The starting design is an antibody Fv, made of heavy-chain and light-chain variable domains, set against the ethanolamine utilization protein EutN from Bacteria candidate phyla.

Target: MLHVTERAKEALLEKKRSANIGNANVALRLAPLSGGRLALVADSPRAGDQVVTYKESTVLLVDAELSGSILAGRTVDCRPAEDGRLEVVVTNSAA

Starting design: VH: DVQLQESGPSLVKPSQTLSLTCSVTGDSVTSNVWSWIRKFPGNRLEYMGYVDLDGDTDYNPSLKSRISITRDTSKNQYYLDLNSVTTEDTATYYCANFPPEYWGQGTLVTVSA VL: DIVLTQSPATLSVTPGNSVSLSCRASQSVQLFLHWYQQKSHESPRLLIKFAAFRLSGIPSRFSGSGSGTDFTLSINSVETEDFGMYFCQQGFSDPVTFGGGTKLEIK

Folding the sequences together gives this model.
């Protein structure tokens, strides 16, 4: 299971709202890019997803293979980048 | 449902710029990571690059001096520009998300004098 | 660049038989290896992502295995609709690369 910090859940909720995702069935999905980068994409839930909720909203979807294998036991955190964008990082579970 | 459709010229002369459009329906161009991929004669696929949600791009180094991927949020489209083409750029060009799951139908571009 | 070597280049098979397609990476891509099918005059279709995760709607006769550098796509009891090209793709390291493909054809 992939862990998500409280501040990341808050930041993801704000990102979902500002990204104008109005469809209740659409949320942000963690998308690994090549070279170790991470992105957030709009997507609908898929079978086996880890679903992260915060304040009764779905704030993150994670593919089963990512959460159960590739990233298992790690932590998602979020911090502001220099340009005001949201930087999504995955760290070890040293919480 | 997400649908992607390539459009642009089917014939381009050497040294010109190849310009293609991908029209996105069923999703916003700002809500995904959008890719260009091409398939050469002989079934070789090459990943060309992407544009992400924030408009940042990443390009295959083999194309980096010649490629540009941009988008227009008001038209819900993203674009490929490939400069200084040669006959070796003859290929079927596809737009797709990333990792590629939804693909356009592809458009054959022939580079010929 | 990570080179993905697919073998064999061509597989001739009688429908009903099972086959295995190999994809070998020049260096580890961990589990970031995906499999595509492309039939004549169609766009590629994602079958398997992350080495073994079959997408919804893909027949259960398709399965993937492997990690690191050595990956296999298996098709149990090949059907006539399965003939075409199969490509592997790594998304671990820049740039994203594809294998050279395996053509699955009727014997």
């Amino acid at each position: 299971m992939l862990h998500v910090t409280e501040r990341a859940k808050e930041a993801l909720l704000e990102k979902k709202r500002s990204a104008n995702i109005g469809n209740a069935n659409v949320a942000l999905r963690l998308a690994p890019l090549s070279g170790g980068r991470l992105a957030l994409v709009a997507d609908s839930p898929r079978a086996g997803d880890q679903v992260v909720t915060y304040k009764e909203s779905t704030v993150l979807l994670v593919d089963a293979e990512l959460s159960g294998s590739i990233l298992a036991g790690r932590t998602v955190d979020c911090r502001p980048a220099e340009d005001g964008r949201l930087e999504v990082v995955v760290t070890n579970s040293a919480a | 449902d997400v649908q992607l459709q390539e459009s642009g010229p089917s014939l381009v002369k050497p040294s010109q710029t190849l310009s293609l459009t991908c029209s996105v329906t069923g999703d916003s161009v700002t809500s995904n990571v959008w890719s260009w991929i091409r398939k050469f004669p002989g079934n070789r696929l090459e990943y060309m690059g992407y544009v992400d949600l924030d408009g940042d791009t990443d390009y295959n180094p083999s194309l980096k001096s010649r490629i540009s991927i941009t988008r227009d949020t008001s038209k819900n489209q993203y674009y490929l520009d490939l400069n200084s083409v040669t006959t070796e750029d003859t290929a079927t060009y596809y737009c797709a998300n990333f990792p590629p799951e939804y693909w356009g139908q592809g458009t054959l571009v022939t580079v010929s004098a | 660049d990570i080179v993905l070597t697919q073998s064999p280049a061509t597989l001739s098979v009688t429908p009903g038989n099972s086959v295995s397609l190999s994809c070998r990476a020049s260096q580890s891509v961990q589990l970031f290896l995906h499999w595509y099918q492309q039939k004549s005059h169609e766009s590629p279709r994602l079958l398997i992502k992350f080495a073994a995760f079959r997408l919804s709607g893909i027949p259960s006769r398709f399965s993937g295995s492997g990690s690191g550098t050595d990956f296999t796509l298996s098709i149990n009891s090949v059907e006539t609709e399965d003939f075409g090209m199969y490509f592997c793709q790594q998304g671990f390291s820049d740039p994203v690369t594809f294998g050279g493909g395996t053509k699955l054809e009727i014997k």

All structures and binding effects here are model predictions, not experimental findings. Residues are numbered sequentially along each chain, rather than by an antibody scheme.

The heavy chain covers the target's strands: its Val33, Tyr50 and Phe98 meet target Leu33, and its Leu53 meets target Leu40 and Val41. Heavy-chain Asp54, Asp56 and Asp58 pair with target Lys15, Arg85 and Arg37, respectively. The light chain reaches target Ser34 and Gly35 with CDR-L3, while its Phe50 rests against target Glu65, Leu66 and Ile70.

Each round is compared with the reference, the best design up to that point.

## Round 1

Q: What comes of heavy-chain Ser31Gly/Phe98Trp with light-chain Leu31Asn/Gly91Leu?

A: The design is more likely to bind, by the model, and becomes the reference. Trp98 keeps the phenylalanine's contact with target Leu33 and adds a hydrogen bond to the backbone of target Pro32. Heavy-chain Gly31 retains the backbone bond to target Ala42, light-chain Asn31 still meets target Ile70, and Leu91 only grazes the target. This round alone cannot apportion the credit.

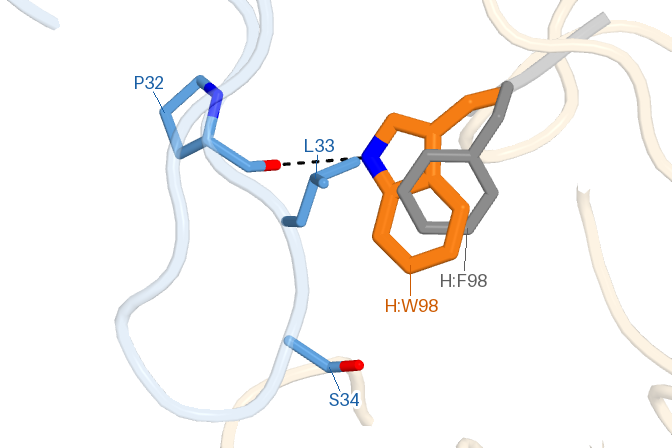
Heavy-chain Phe98Trp beside target Pro32, Leu33 and Ser34, with the old side chain gray, the new one orange and target residues blue. The close-ups each come from a single predicted structure, whose polar contacts are dashed; some don't hold up in repeat predictions, and the text doesn't count them.

## Round 2

Q: How does light-chain Ser93Gly fare?

A: The model finds binding less likely, and the reference stays. Serine and glycine both just brush target Ser34 and Gly35, so the contacts do not explain the drop.

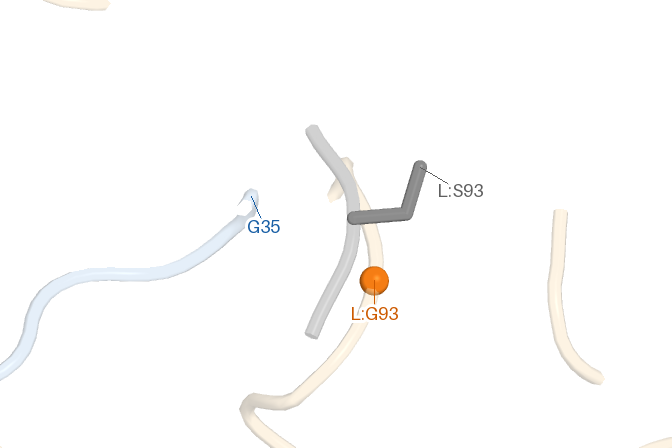
Light-chain Ser93Gly near target Gly35.

## Round 3

Q: What happens with heavy-chain Trp98Phe alone?

A: Binding becomes less likely in the model, so Trp98 stays. Phenylalanine lies against target Leu33 and Ser34, but lacks the ring NH that tryptophan offers to the backbone of target Pro32. This supports Trp98 as a contributor in round 1, plausibly through that bond and its broader ring.

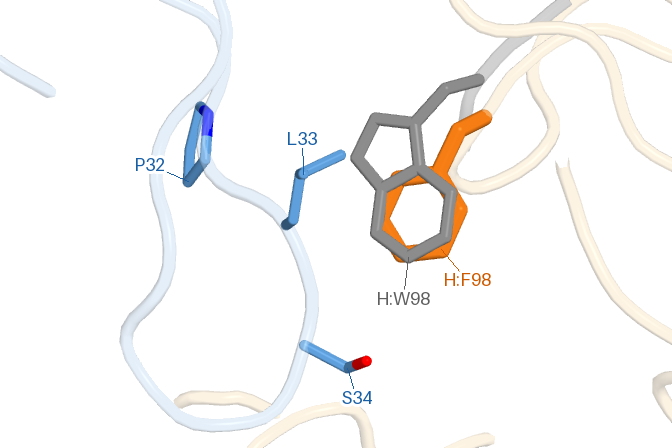
Heavy-chain Trp98Phe beside target Pro32, Leu33 and Ser34.

## Round 4

Q: What does heavy-chain Leu53Met do in CDR-H2?

A: This design is more likely to bind, by the model, and is the new reference. Leucine touched target Val41; methionine keeps that contact and also reaches target Leu28. Its longer, flexible side chain probably fits this hydrophobic patch better.

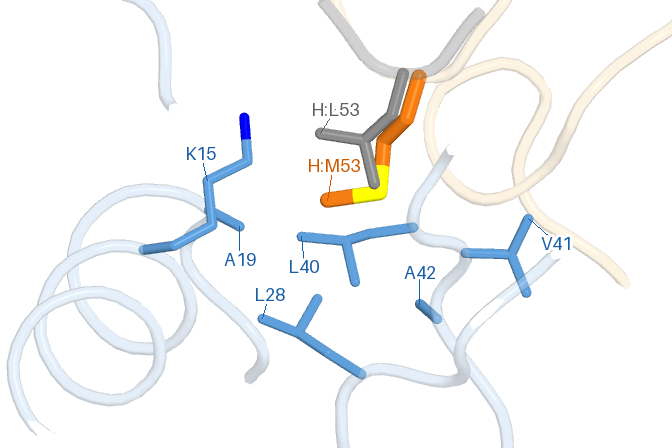
Heavy-chain Leu53Met near target Leu28, Leu40 and Val41.

## Round 5

Q: How about heavy-chain Met53Leu/Asp54Trp/Trp98Tyr with light-chain Phe53Tyr?

A: Predicted binding is far less likely, and the set is dropped. Trp54 spreads over target Lys15, Ser18, Ala19, Leu28 and Leu40, but gives up the salt bridge to Lys15. Heavy-chain Leu53 loses target Leu28, and Tyr98 meets target Ala39 without the bond to Pro32. Light-chain Tyr53 adds a hydrogen bond to target Ser69. The new contacts apparently cannot offset the losses, though no single replacement can be blamed.

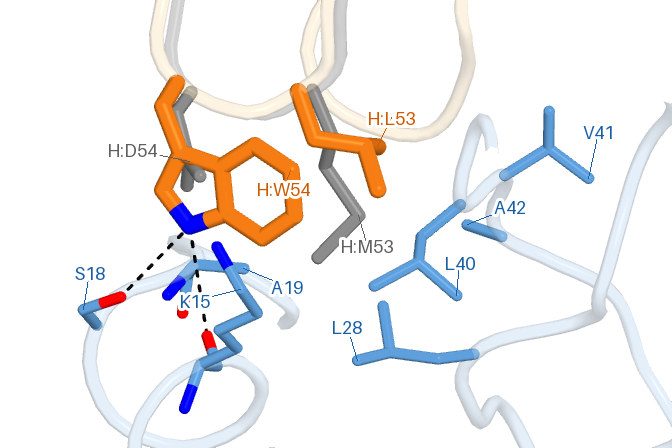
Heavy-chain Asp54Trp/Met53Leu near target Lys15, Ser18, Leu28 and Val41, with the old binder laid onto the new pose.

## Round 6

Q: What follows from light-chain Val96Leu in CDR-L3?

A: By the model, the design is far less likely to bind, so Val96 remains. Valine only skims target Ser34, and leucine makes no lasting contact. That hardly explains so large a drop; valine may instead support the loop's shape or the fit between the antibody chains.

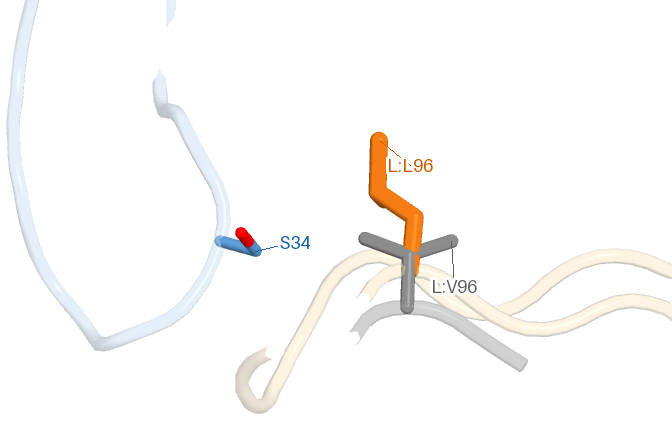
Light-chain Val96Leu near target Ser34.

## Round 7

Q: Where does heavy-chain Pro100Leu, in CDR-H3, lead?

A: The model rates it more likely to bind, and it becomes the reference. Neither residue holds a contact with the target, so the effect is probably indirect, perhaps from relaxing proline's backbone constraint. Heavy-chain Trp98 shifts from target Leu33 toward Ala31 and Pro32, and heavy-chain Met53 gains target Leu40. Heavy-chain Val33 and light-chain Phe32 lose touch with target Leu33 and Ile70, respectively.

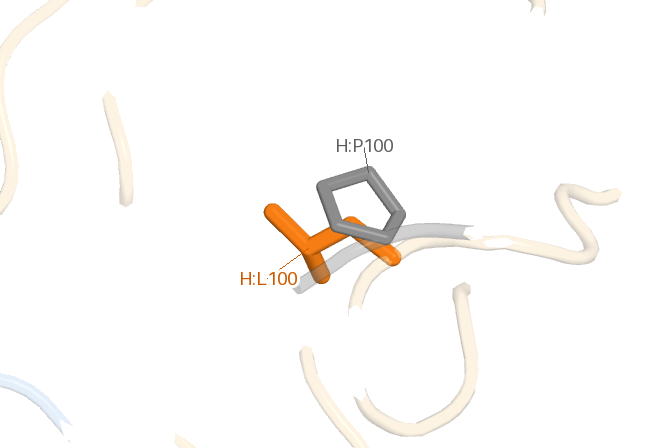
Heavy-chain Pro100Leu, with no target residue close enough to be drawn.

## Round 8

Q: What results from heavy-chain Met53Phe/Trp98Phe with light-chain Asn31Leu/Leu91Glu?

A: Binding is far less likely, by the model, and the reference stands. The complex cannot be placed reliably, so its new contacts are unknown. The set alters both hydrophobic heavy-chain contacts and puts a charge where Leu91 met target Ser34; any of these could contribute.

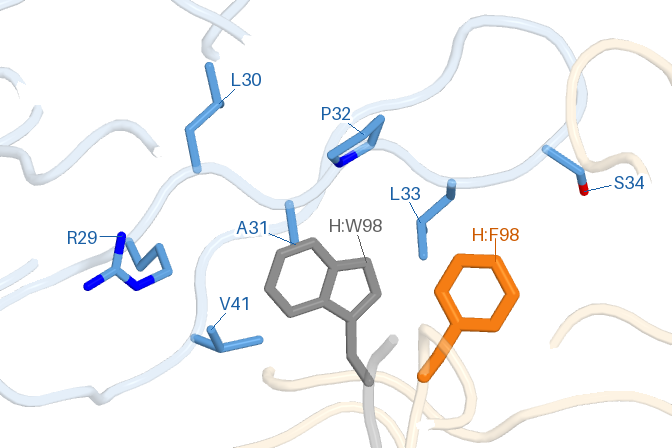
Heavy-chain Trp98Phe near target Ala31, Pro32 and Val41.

## Round 9

Q: What does light-chain Ser93Gly do on the present reference?

A: The predicted likelihood of binding is about the same, and Ser93 stays. A backbone hydrogen bond to target Ser34 disappears, while light-chain Phe32 regains target Ile70. Compared with round 2, this suggests that a replacement's cost depends on the surrounding design.

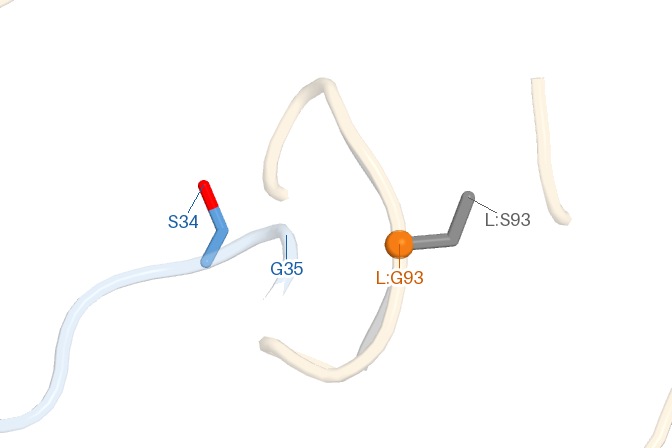
Light-chain Ser93Gly beside target Ser34 and Gly35.

## Round 10

Q: How does the model judge light-chain Asp94Glu?

A: The design is about as likely to bind, and the reference is unchanged. The longer glutamate still touches target Ser34, but loses aspartate's hydrogen bonds to it and the salt bridge to target Arg37. Those bonds seem dispensable here, perhaps offset by contacts regained elsewhere with target Leu33 and Ile70.

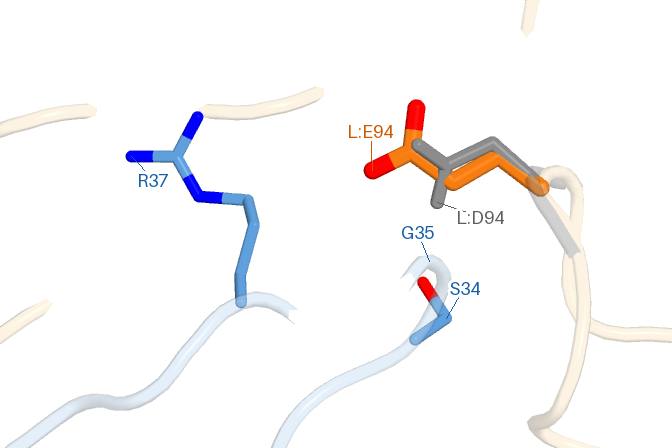
Light-chain Asp94Glu beside target Ser34, Gly35 and Arg37.

## Round 11

Q: What about heavy-chain Asn32Ile with light-chain Phe92Thr/Asp94Thr/Val96Thr?

A: The model makes binding far less likely, and none is kept. Ile32 meets target Ala42 instead of Val41. Thr92 bonds through its backbone to target Gly36 as well as Gly35, while Thr94 still bonds to target Ser34 but loses Arg37. Thr96, like valine, hardly reaches the target. Round 6 makes that position a suspect, without isolating it here.

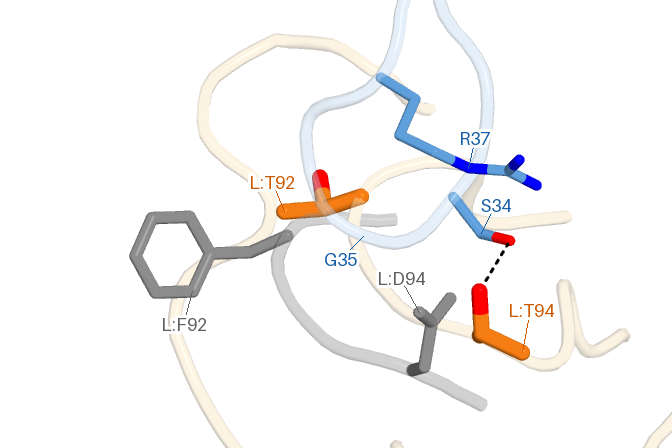
Light-chain Asp94Thr/Phe92Thr near target Ser34, Gly35 and Arg37.

## Round 12

Q: What comes of heavy-chain Asn32Asp with light-chain Phe92Trp/Asp94Glu/Val96Tyr?

A: This version is far less likely to bind, by the model, and is set aside. Its placement is too uncertain to read contacts. Glu94 was tolerated alone, so suspicion falls on the new charge where Asn32 met target Val41, or the added bulk in CDR-L3.

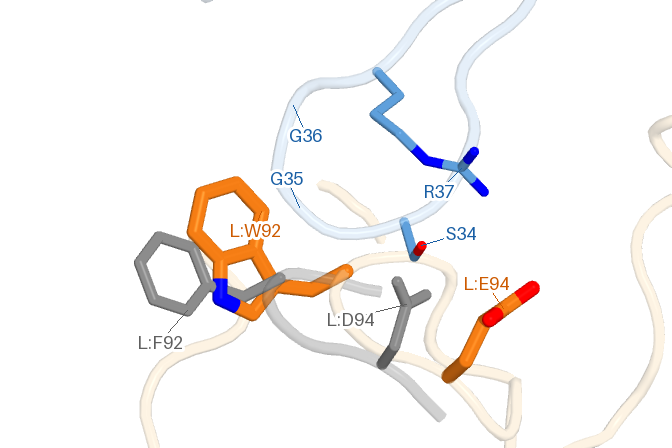
Light-chain Asp94Glu/Phe92Trp near target Ser34, Gly35, Gly36 and Arg37.

## Round 13

Q: What is the effect of light-chain Phe50Val in CDR-L2?

A: The predicted chance of binding falls, so Phe50 stays. Valine still touches target Glu65 and Ile70 but misses Leu66, and light-chain Phe53 loses target Ser69. The broad ring likely covers this helical patch better than a short branched side chain.

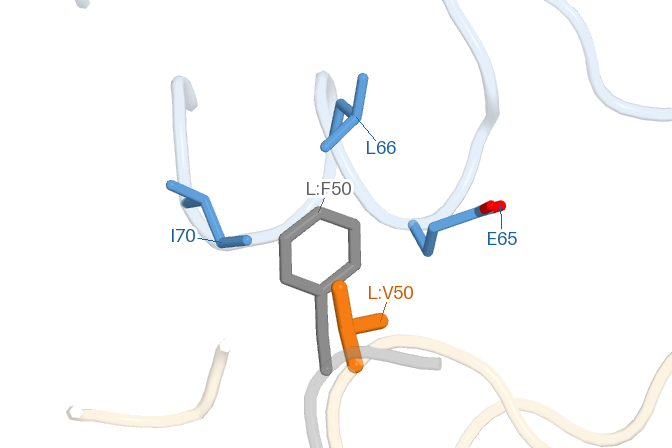
Light-chain Phe50Val against target Glu65, Leu66 and Ile70.

## Round 14

Q: How does heavy-chain Gly31Trp play out in CDR-H1?

A: Binding is neither clearly more nor less likely in the model, and Gly31 remains. Tryptophan adds contact with target Val26 and Ala42 while keeping the backbone bond to Ala42. Serine, glycine and tryptophan all make that bond, and the extra bulk appears to add little.

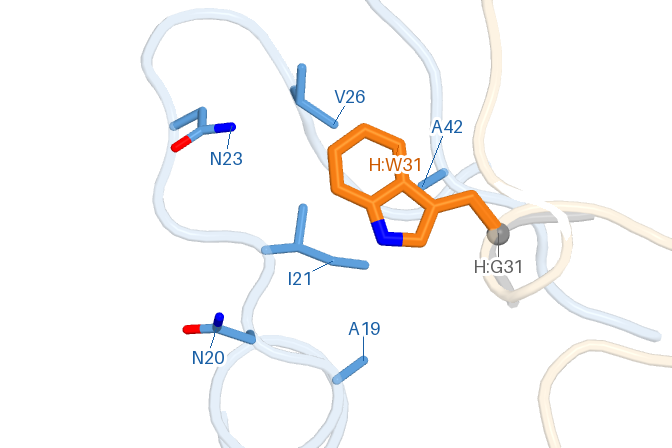
Heavy-chain Gly31Trp near target Val26 and Ala42.

## Round 15

Q: What happens with heavy-chain Asp52Tyr/Asp54Glu and light-chain Leu91Ile/Asp94Glu?

A: The model considers this design less likely to bind, so the reference holds. Unlike the aspartate, Tyr52 reaches target Leu33, Ala39 and Arg37. Glu54 keeps the salt bridge to target Lys15, and Ile91 adds a backbone bond to target Gly35. However, Glu94 and heavy-chain Tyr50 lose their bonds to target Arg37, and heavy-chain Met53 loses target Leu28. The new contacts may be displacing more useful ones.

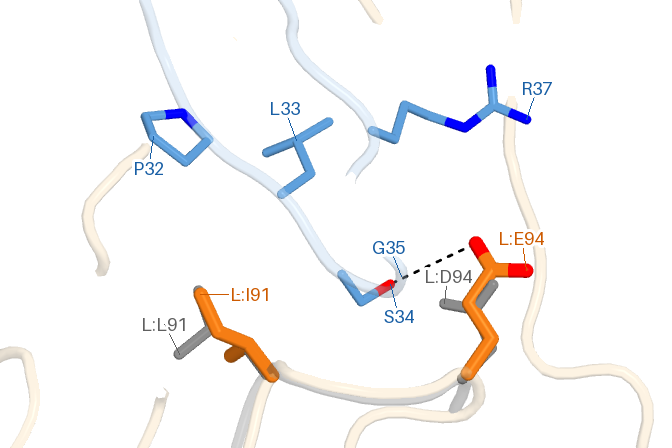
Light-chain Asp94Glu/Leu91Ile near target Ser34, Gly35 and Arg37.

## Round 16

Q: Where do heavy-chain Gly31Ser/Trp98Phe and light-chain Phe92Gly/Asp94Glu take the design?

A: It becomes far less likely to bind, by the model, and is not kept. Ser31 retains the bond to target Ala42, and Glu94 this time pairs with target Arg37 but stops hydrogen bonding to Ser34. Phe98 loses the bond to target Pro32 and the contact with Val41. Gly92 loses its backbone bond to target Gly35, though light-chain Leu91 gains one. Losing tryptophan probably contributes, as in round 3, and glycine may loosen CDR-L3.

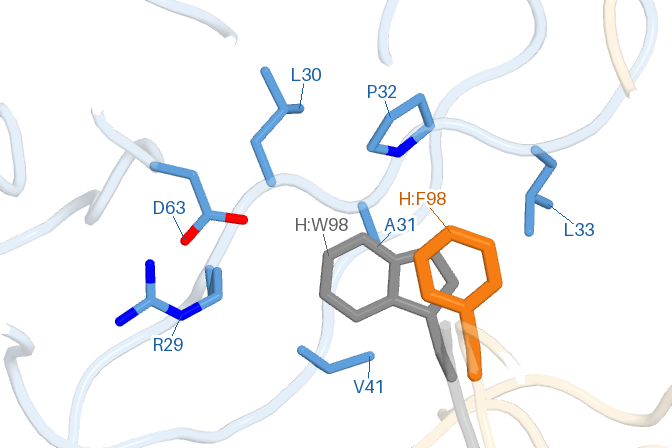
Heavy-chain Trp98Phe near target Ala31, Pro32, Leu33 and Val41.

## Round 17

Q: What does light-chain Phe92Leu do?

A: The model sees about the same likelihood of binding, and Phe92 stays. Both residues bond to target Gly35 through their backbones, which suggests the aromatic ring is not essential.

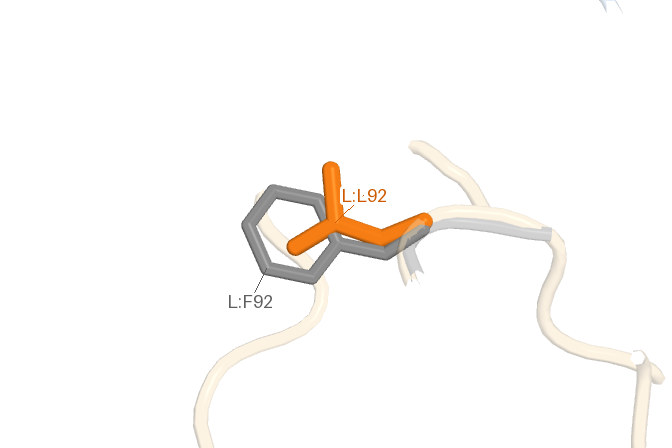
Light-chain Phe92Leu, with no target residue close enough to be drawn.

## Round 18

Q: How do heavy-chain Asn32Ser/Asp54Asn/Asp56Ile and light-chain Asp94Ser fare?

A: Binding is less likely, by the model, and the reference stays. Ser32 draws back from target Val41. Asn54 hydrogen bonds to target Lys15 and Ile56 touches target Arg85, but neither can form a salt bridge. Ser94 loses the bonds to target Ser34 and Arg37, and heavy-chain Asp52 takes over from Asp58 at Arg37. Removing acids opposite a basic surface plausibly explains the drop, though their separate shares are unknown.

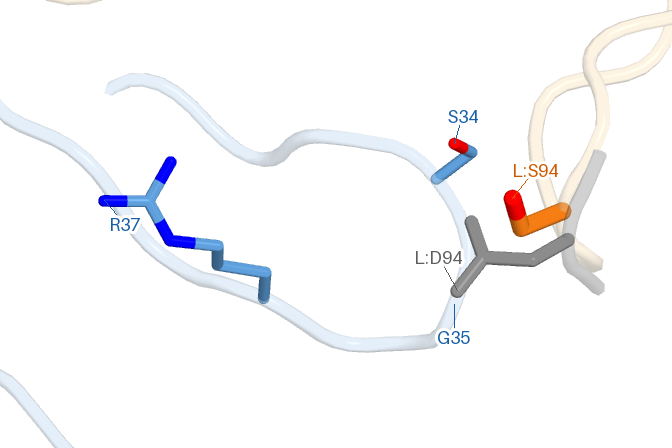
Light-chain Asp94Ser near target Ser34, Gly35 and Arg37.

## The final design

The best design is the reference from round 7, carrying heavy-chain Ser31Gly/Leu53Met/Phe98Trp/Pro100Leu and light-chain Leu31Asn/Gly91Leu. By the model, it is far more likely to bind than the start, and its interface is predicted with confidence.

Final design: VH: DVQLQESGPSLVKPSQTLSLTCSVTGDSVTGNVWSWIRKFPGNRLEYMGYVDMDGDTDYNPSLKSRISITRDTSKNQYYLDLNSVTTEDTATYYCANWPLEYWGQGTLVTVSA VL: DIVLTQSPATLSVTPGNSVSLSCRASQSVQNFLHWYQQKSHESPRLLIKFAAFRLSGIPSRFSGSGSGTDFTLSINSVETEDFGMYFCQQLFSDPVTFGGGTKLEIK

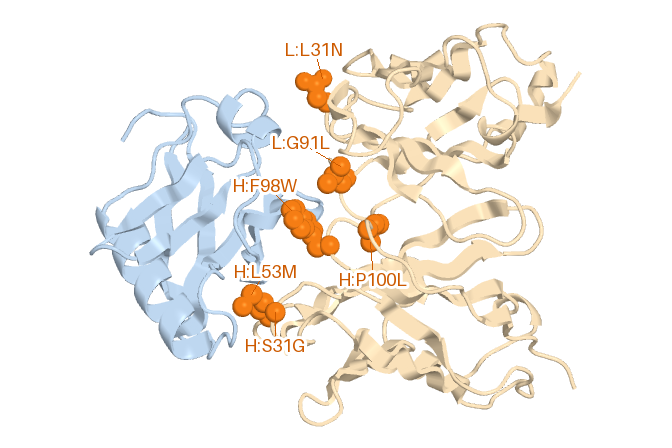
The final complex, with the target pale blue, the binder pale orange and side chains that differ from the start as orange spheres.

## What this target wants

The predictions favor hydrophobic side chains fitted to distinct patches. Heavy-chain Trp98 covers target Ala31, Pro32 and Val41 while donating a backbone-directed hydrogen bond. Flexible heavy-chain Met53 spans target Leu28, Leu40 and Val41, and aromatic light-chain Phe50 covers target Glu65, Leu66 and Ile70. Behind the interface, leucine is favored over proline at heavy-chain 100.

Complementary charges surround these patches: heavy-chain Asp54, Asp56 and Asp58 face target Lys15, Arg85 and Arg37, and light-chain Lys49 faces target Asp63 and Glu65. Keeping them looks prudent, although none was tested alone. Heavy-chain 31 and light-chain 92 bind through their backbones in the model and tolerate some side-chain variation, and light-chain 94 accepts either acid.

The predictions argue against smaller side chains at heavy-chain 98 or light-chain 50, against removing several acids together, and against replacing light-chain Val96, where even leucine is very costly despite that position's minimal contact with the target.